The surface covered by the starting nanobody lay mostly toward the C-terminal end of its target, a eukaryotic adenylate kinase isoenzyme 6 homolog. There a loop, a short strand and a helix presented hydrophobic side chains bordered by charged ones.

Target sequence: MVRKRPNILVTGTPGTGKTTTSSALAEATQLRHINVGDLVKAKNLHDGWDDELDCYIINEDLVCDELEDTMEEGGNIVDYHGCDFFPERWFDLVVVLQTDNTVLYDRLTRRGYSESKLSNNIECEIFQTLLEEAKESYLQDIVLPLKSDSIQDISTNLSTLTEWIRRWQPST

Starting nanobody (VHH) sequence: EVQLQASGGGLVQAGGSLRLSCAASRSIYSALSMGWYRQAPGKQRELVASIMFADVTNYPDSVKGRFAISRDNAENTVYLQMNSLKPEDTAVYYCNTVYPGRQRFWGQGTQVTVSS

Folding the sequences together gives this model.
């Protein structure tokens, strides 16, 4: 019931630096980094592969079943490009990373994204789709948008999040 | 238990300004977020301004550019500066704090009345 360490969701459009930020934050704080994409692949928590979108078709119920006990334990940094299917009670903070459209375009182009996949992700970032989904799925008080355009932004974000984790206290 | 003491309300003519204060009995340094809400008669309570621990602020369109939230960690106080007030801003204003673990505390309201 009452977890001793916080659970944090780090979300954002692909290319906003979720995994880099999450991995570095986990190392700095000793929290567990959970890369949902990797988990889905490793545990077959999907309904197959989508050739057009070049990704797994995730099974949200299986993902939630897999993570339930871990999330109850607390002390997790969940890294995923979505946010709206997780139980609201899992997270103490929902971080939405945001990246300037030009920077994001360059990053995704270097990743070799197809024109279709690139266009879809840039449009998602332009309209701030993840931020709006987070505001609809979680209390506004725990949704934190952070700029992630540069290495300096990531360093600043790590300092901010590390300090928040350090002063976090469970309910008494 | 956290106690919040809101003050600074009053009667003001349209176009005027007011500054609300909310003093907390517990350090606001450890708060996740702090906010101001308002409730006019017959209406639902609505968010007016919020500030998170990273100083990220949020305002609805109805007050954006006119209202500014700030905090002073040393004084354990959060402020709402309200400029260019309109009659539709008339309401009871409530402050709140949210601490980790979803511990939400509310202050008693302070009345703001804006006359035409």
């Amino acid at each position: 019931m009452v977890r001793k360490r916080p659970n944090i969701l780090v979300t954002g459009t692909p290319g906003t630096g979720k995994t880099t930020t999450s991995s570095a934050l986990a190392e700095a704080t000793q929290l567990r980094h959970i890369n949902v994409g990797d988990l889905v692949k490793a545990k077959n928590l999907h309904d197959g592969w989508d050739d057009e979108l070049d990704c797994y078709i995730i099974n949200e119920d299986l993902v939630c079943d897999e993570l339930e006990d871990t999330m109850e334990e607390g002390g997790n940094i969940v890294d995923y490009h979505g946010c709206d299917f997780f139980p609201e009670r899992w997270f103490d903070l929902v971080v939405v990373l945001q990246t300037d459209n030009t920077v994001l375009y360059d990053r995704l182009t270097r990743r070799g994204y197809s024109e279709s996949k690139l266009s879809n992700n840039i449009e998602c970032e332009i309209f701030q789709t993840l931020l709006e989904e987070a505001k609809e799925s979680y209390l506004q008080d725990i949704v934190l948008p952070l700029k992630s355009d540069s290495i300096q932004d990531i360093s600043t974000n790590l300092s901010t999040l590390t300090e928040w984790i350090r002063r976090w206290q469970p309910s008494t | 238990e956290v106690q919040l003491q809101a003050s600074g309300g009053g009667l003001v003519q349209a176009g005027g300004s007011l500054r609300l204060s909310c003093a907390a009995s517990r350090s606001i340094y450890s708060a996740l977020s702090m906010g101001w809400y308002r409730q006019a008669p017959g209406k639902q309570r609505e968010l007016v301004a919020s500030i998170m621990f990273a100083d990220v602020t949020n305002y609805p369109d109805s007050v954006k550019g006119r209202f500014a939230i700030s905090r002073d960690n040393a004084e354990n106080t959060v402020y709402l500066q309200m400029n260019s007030l309109k009659p539709e801003d008339t309401a009871v204003y409530y402050c709140n704090t949210v601490y980790p673990g979803r511990q939400r505390f509310w202050g008693q309201g302070t009345q703001v009345t804006v006359s035409s």

All structures and binding outcomes here came from computation, not from experiments. Residues are numbered sequentially along each chain, without an antibody numbering scheme.

At the outset, the binder's CDR1 lay against target I142, W164 and R167. CDR2 covered the strand from target V143 to P145 and part of the helix, while CDR3 reached target E88, D141 and W168. Each mutant was built on the reference, meaning the best design so far, and compared with it. All changes were in the binder.

## Mutant 1: R102L

In CDR3, R102 formed a salt bridge with target E88 and hydrogen bonds to the backbone of target E88 and F91. The R102L mutant was predicted to bind better and became the reference. The leucine packed against target L139 and I142, and binder A54 gained contact with target L144. Burying nonpolar surface may have been worth more here than polar bonds that compete with water.

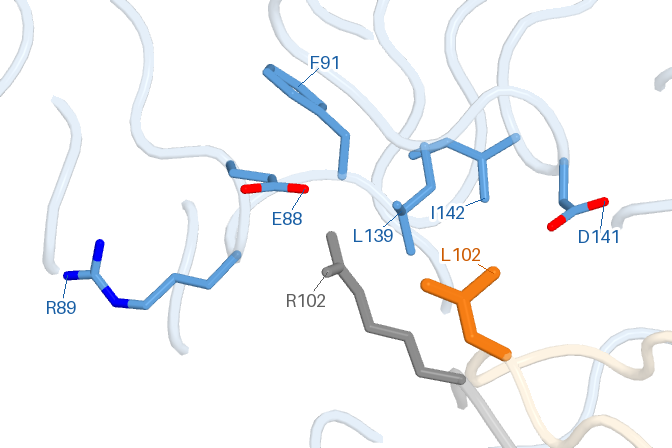
R102L is shown with target E88, F91, L139 and I142; in the close-ups, old side chains are gray, new ones orange and target residues blue. Each close-up shows one of several predicted models, with close polar atoms joined by dashes; some don't hold up in repeat predictions, and the text doesn't count them.

## Mutant 2: Y29R+L32A

Both changes fell in CDR1. Y29 lay against target R167 and hydrogen-bonded to it through its own backbone, while L32 touched target D141, I142 and W164. In predicted binding, the reference held a large advantage. The mutant could not be placed reliably on the target. An arginine near R167 might have been repelled, and alanine might have left a hydrophobic gap, but the two effects could not be separated.

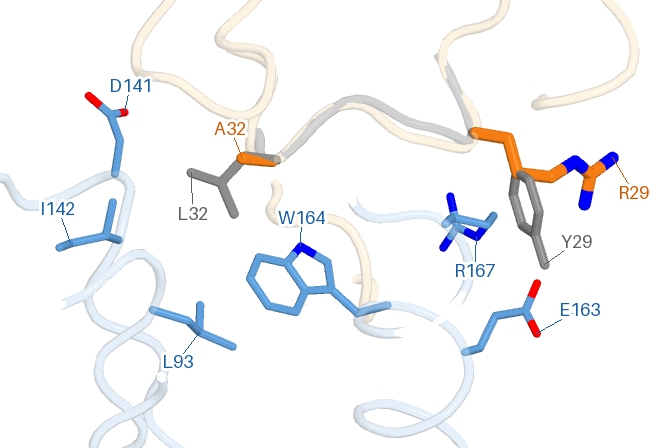
Y29R+L32A is shown with target D141, I142, W164 and R167.

## Mutant 3: Y29G+S50A

This pair removed the tyrosine beside target R167 and the hydroxyl of S50, a CDR2 residue with no consistent target contact. Given these changes, the binder was expected to bind far worse, and they were discarded. No dependable binding geometry emerged. Glycine may have loosened CDR1, or the serine may have supported the binder's own structure.

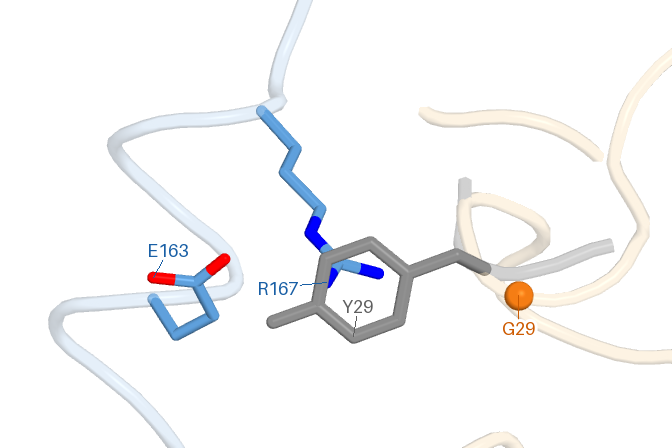
Y29G is shown with target E163 and R167.

## Mutant 4: M52F+N58I

In CDR2, M52 rested on target V143 and L144, and N58 only grazed target Q140. Predicted affinity rose with M52F+N58I, which became the reference. F52 covered target D141, I142 and L144, and I58 packed against target P145. Binder S33 switched its hydrogen bond from the side chain of target D141 to its backbone, and L102 now touched target D92. The ring and the branched side chain plausibly fitted the nonpolar strand more closely, although binder F53 and A54 each lost a contact.

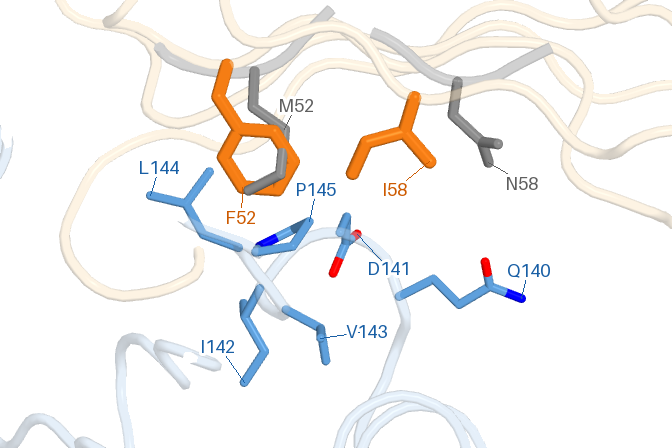
M52F+N58I is shown with target Q140 through P145.

## Mutant 5: V98L+L102E

In CDR3, V98 packed against target D141 and L102 against target D92. The V98L+L102E mutant was dropped, with far weaker predicted binding. The binder was modelled at a different site, where L98 met target T20 and A24 and E102 brushed target T20. Repulsion between glutamate and D92, or crowding by leucine at D141, could have disfavored the original site.

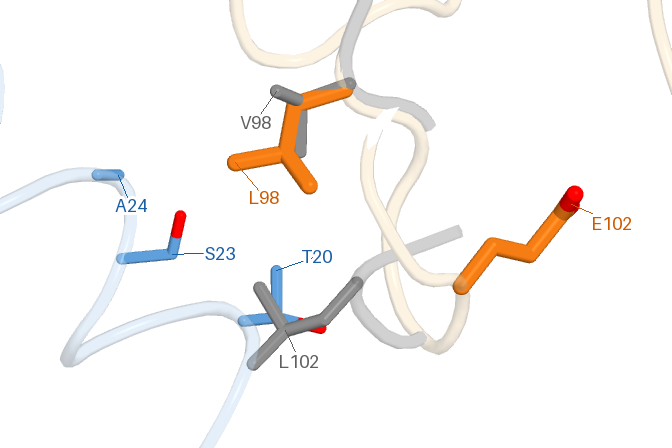
V98L+L102E is shown with target T20, S23 and A24.

## Mutant 6: F52M

This change restored methionine where F52 covered target D141, I142 and L144. The computed comparison favored the reference by a wide margin, and the mutant's position on the target was uncertain. Because I58 remained, N58I alone could not account for the gain in mutant 4. In this background the rigid ring appeared to seat CDR2 in a way that flexible methionine did not.

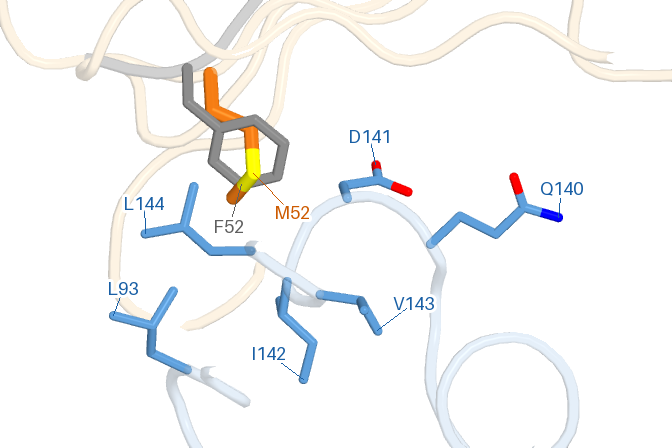
F52M is shown with target D141, I142, V143 and L144.

## Mutant 7: A54N+G101P

A54 in CDR2 touched target T160, and G101 in CDR3 shared a backbone hydrogen bond with target Q169. With A54N+G101P the binder was predicted to bind better, so both changes were carried forward. N54 still touched T160, while P101 packed against target W168, P170 and S171. Proline cannot donate a backbone hydrogen bond, but it adds nonpolar surface and stiffens a loop. That offered a plausible explanation, though asparagine may also have contributed.

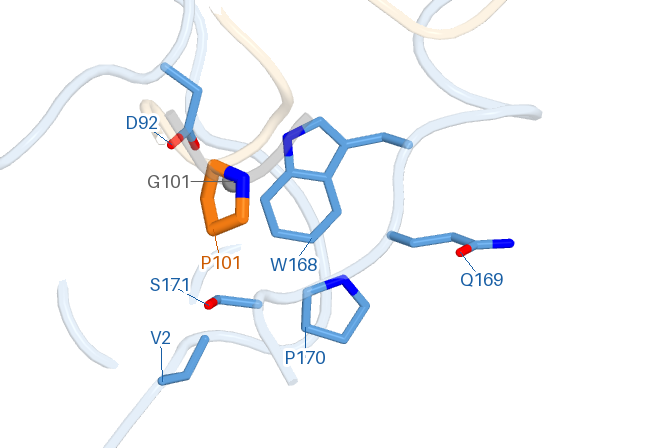
G101P is shown with target W168, Q169, P170 and S171.

## Mutant 8: L32I+S33R

In CDR1, L32 lay against target I142 and W164, and S33 hydrogen-bonded to the backbone of target D141. Modelled affinity fell sharply with L32I+S33R, and the reference stood. No trustworthy complex was obtained. Although arginine complements aspartate in charge, it may have been too long for a site that held serine. The different branching of isoleucine could also have disturbed the packing.

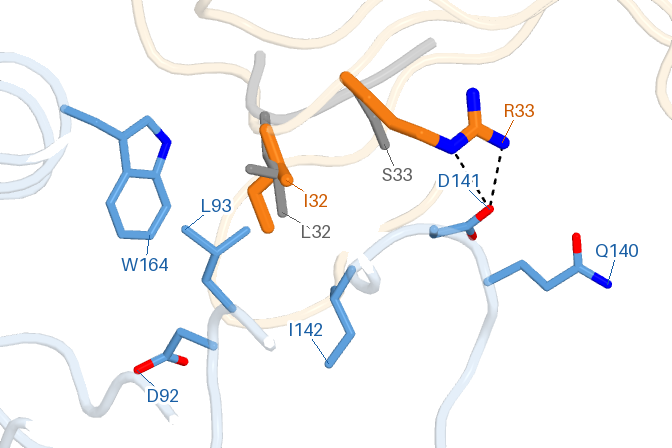
L32I+S33R is shown with target D141, I142 and W164.

## Mutant 9: V98H

V98 made a simple packing contact with target D141. The V98H mutant was predicted to bind worse and was set aside. Histidine hydrogen-bonded to D141 and also touched target I142, and binder L32 gained target L93. However, binder P100 lost target W168 and binder L102 lost target D92. The larger side chain probably nudged CDR3 out of place, costing more than the new bond returned.

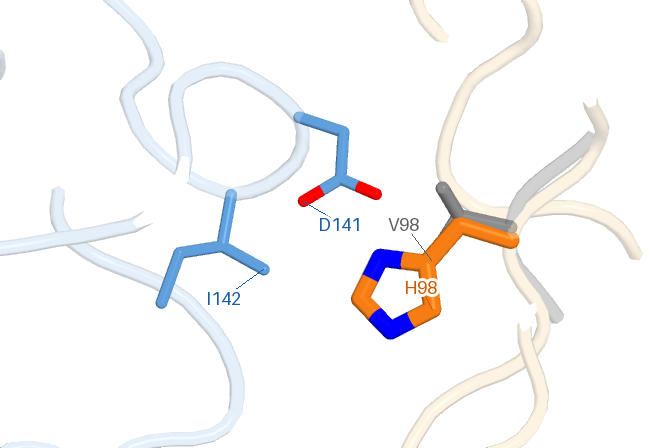
V98H is shown with target D141 and I142.

## Mutant 10: Y29S

Y29 packed against target R167 and bonded to it through both backbone and side chain. Against the reference, Y29S had the advantage in predicted binding and took its place. Serine made only a glancing contact with R167, so the contacts did not explain the gain. The tyrosine was dispensable here, which suggested that its removal alone need not explain mutants 2 and 3.

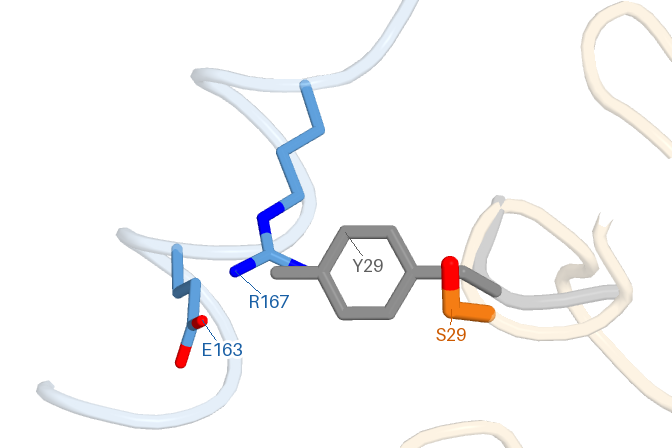
Y29S is shown with target E163 and R167.

## Mutant 11: M34G

M34 in CDR1 had no lasting contact with the target. Given M34G, the binder was expected to bind much more weakly, and the reference was retained. Glycine made no steady contact either, and the only addition was binder L102 against target I142. This position usually faces a nanobody's core, so an internal effect was possible, but the interface offered no explanation.

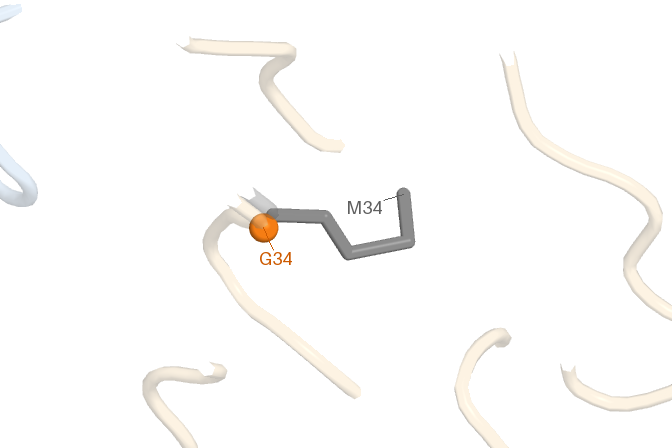
M34G is shown with no target residue close enough to draw.

## Mutant 12: A31I+M34G

The same glycine was now paired with a change at A31, another CDR1 residue without a persistent target contact. Predicted affinity went up, and A31I+M34G became the reference. Neither new residue engaged the target steadily. Comparison with mutant 11 showed that I31 made the difference when G34 was present, perhaps by restoring packing within the loop. A31I was never tested alone.

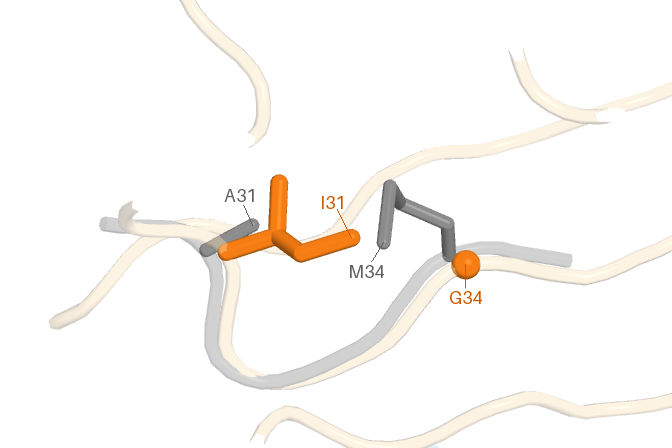
A31I+M34G is shown with no target residue near enough to include.

## Mutant 13: F52M+P101G

F52 spanned target D141 through L144, and P101 lay against target W168, P170 and S171. The F52M+P101G mutant was rejected, its predicted binding being far poorer. M52 held only L144, while G101 regained the backbone bond to target Q169. The binder shifted and picked up other contacts, but its L32 left target I142 and its S33 lost the bond to target D141. This agreed with mutant 6 on the value of the ring, without isolating the role of proline.

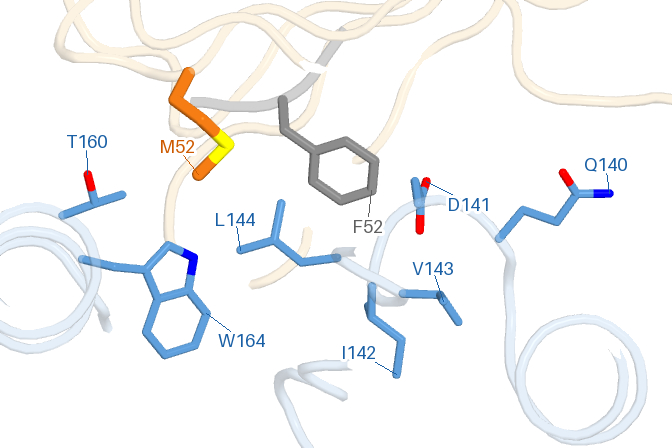
F52M is shown with target D141, I142, V143 and L144.

## Mutant 14: F53Y

In CDR2, F53 packed against target L144, T160 and W164. The modelled advantage lay heavily with the reference. Y53 hydrogen-bonded to the backbone of T160 and lay against target E163, W164 and R167. As the binder shifted, its L32 lost target I142 and its F52 lost target D141 and V143. Accommodating the hydroxyl apparently pulled the binder away from its packing on the loop and strand.

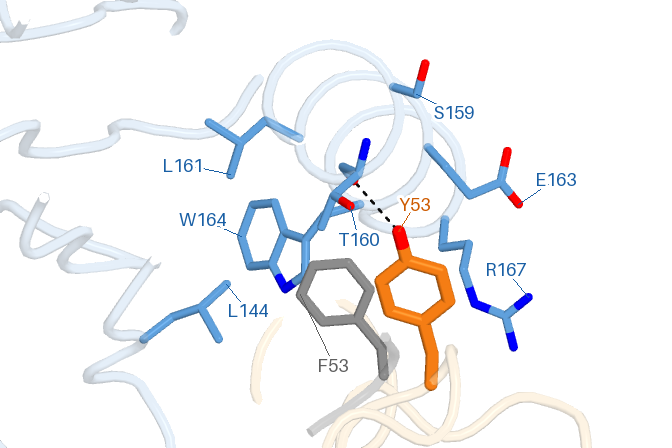
F53Y is shown with target L144, T160, E163, W164 and R167.

## Mutant 15: F52N+F53Y

Together, F52 and F53 covered target D141 through L144, along with T160 and W164. With F52N+F53Y the binder was predicted to bind far worse, and neither change was kept. The mutant found no well-defined position. A small polar amide seemed a poor match for the hydrophobic strand, but F53Y had been damaging by itself, so the cost of asparagine remained unknown.

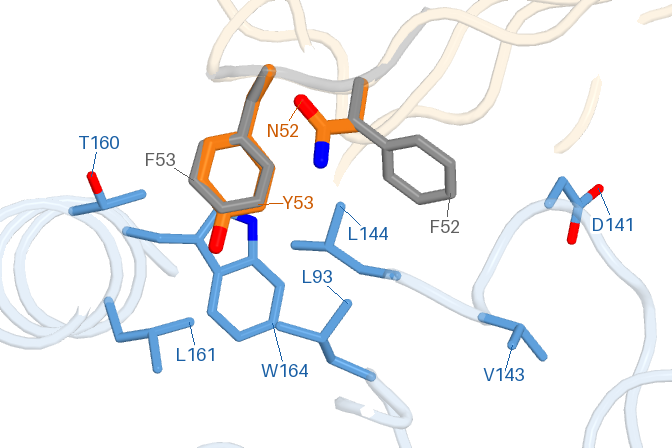
F52N+F53Y is shown with target D141, V143, L144, T160 and W164.

## Mutant 16: S33T+F52W+L102R

S33 bonded to the backbone of target D141, F52 covered target D141 through L144, and L102 touched target D92. Computed affinity rose, and all three changes were kept. T33 preserved the hydrogen bond and added packing on D141, while W52 extended the ring's reach to target L93. R102 formed a salt bridge with D92, despite the like charge of target R3 nearby.

The binder shifted toward target R167, which its L32 and F53 now touched, giving up target I142 and L144 respectively. Broader aromatic packing and the salt bridge probably helped, but no single change could be credited. Arginine had returned with a different partner, suggesting that the preference at position 102 depended on its surroundings.

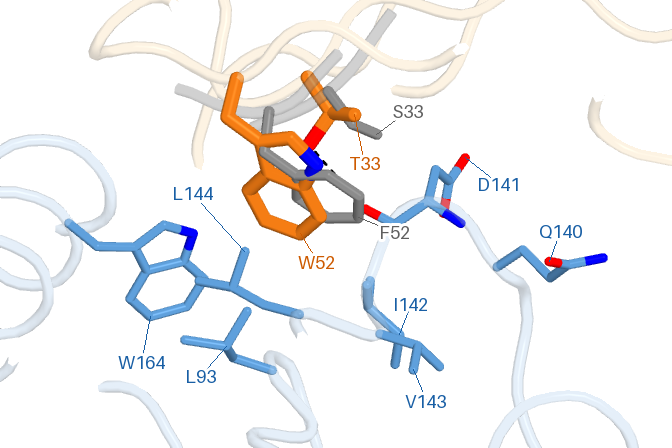
S33T+F52W is shown with target L93, D141, I142, V143 and L144.

## The resulting design and its target

Mutant 16 was the best design overall, with a confidently modelled interface and far better predicted binding than the start. It carried Y29S+A31I+S33T+M34G+M52W+A54N+N58I+G101P.

Final sequence: EVQLQASGGGLVQAGGSLRLSCAASRSISSILTGGWYRQAPGKQRELVASIWFNDVTIYPDSVKGRFAISRDNAENTVYLQMNSLKPEDTAVYYCNTVYPPRQRFWGQGTQVTVSS

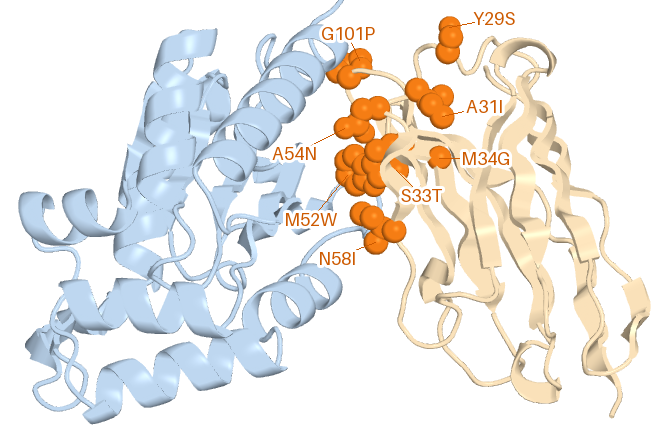
The final complex is shown with the target in pale blue, the binder in pale orange and side chains that differ from the start as orange spheres.

The predictions favored a hydrophobic center: a large aromatic at binder position 52 over target L93 and D141 through L144, and phenylalanine at 53 against the helix around target W164. The best design flanked these with L32 on target W164 and R167, I58 on target P145, and P100 and P101 on target W168, although these were not tested singly.

Target D141 was the polar focus. The favored arrangement had a small hydroxyl side chain at binder position 33 for its backbone and a compact valine at 98, with a hydrogen bond from binder N96 and a salt bridge from binder R104. Position 102 accepted leucine or, alongside T33 and W52, an arginine paired with target D92. Serine sufficed at 29.

The predictions argued against giving up the ring at 52, adding a hydroxyl at 53, placing histidine at 98, or using G34 without I31. More tentatively, they disfavored replacing L32, a long side chain at 33 and an acid at 102. On this surface, they did not reward a new hydrogen bond that displaced the packing around it.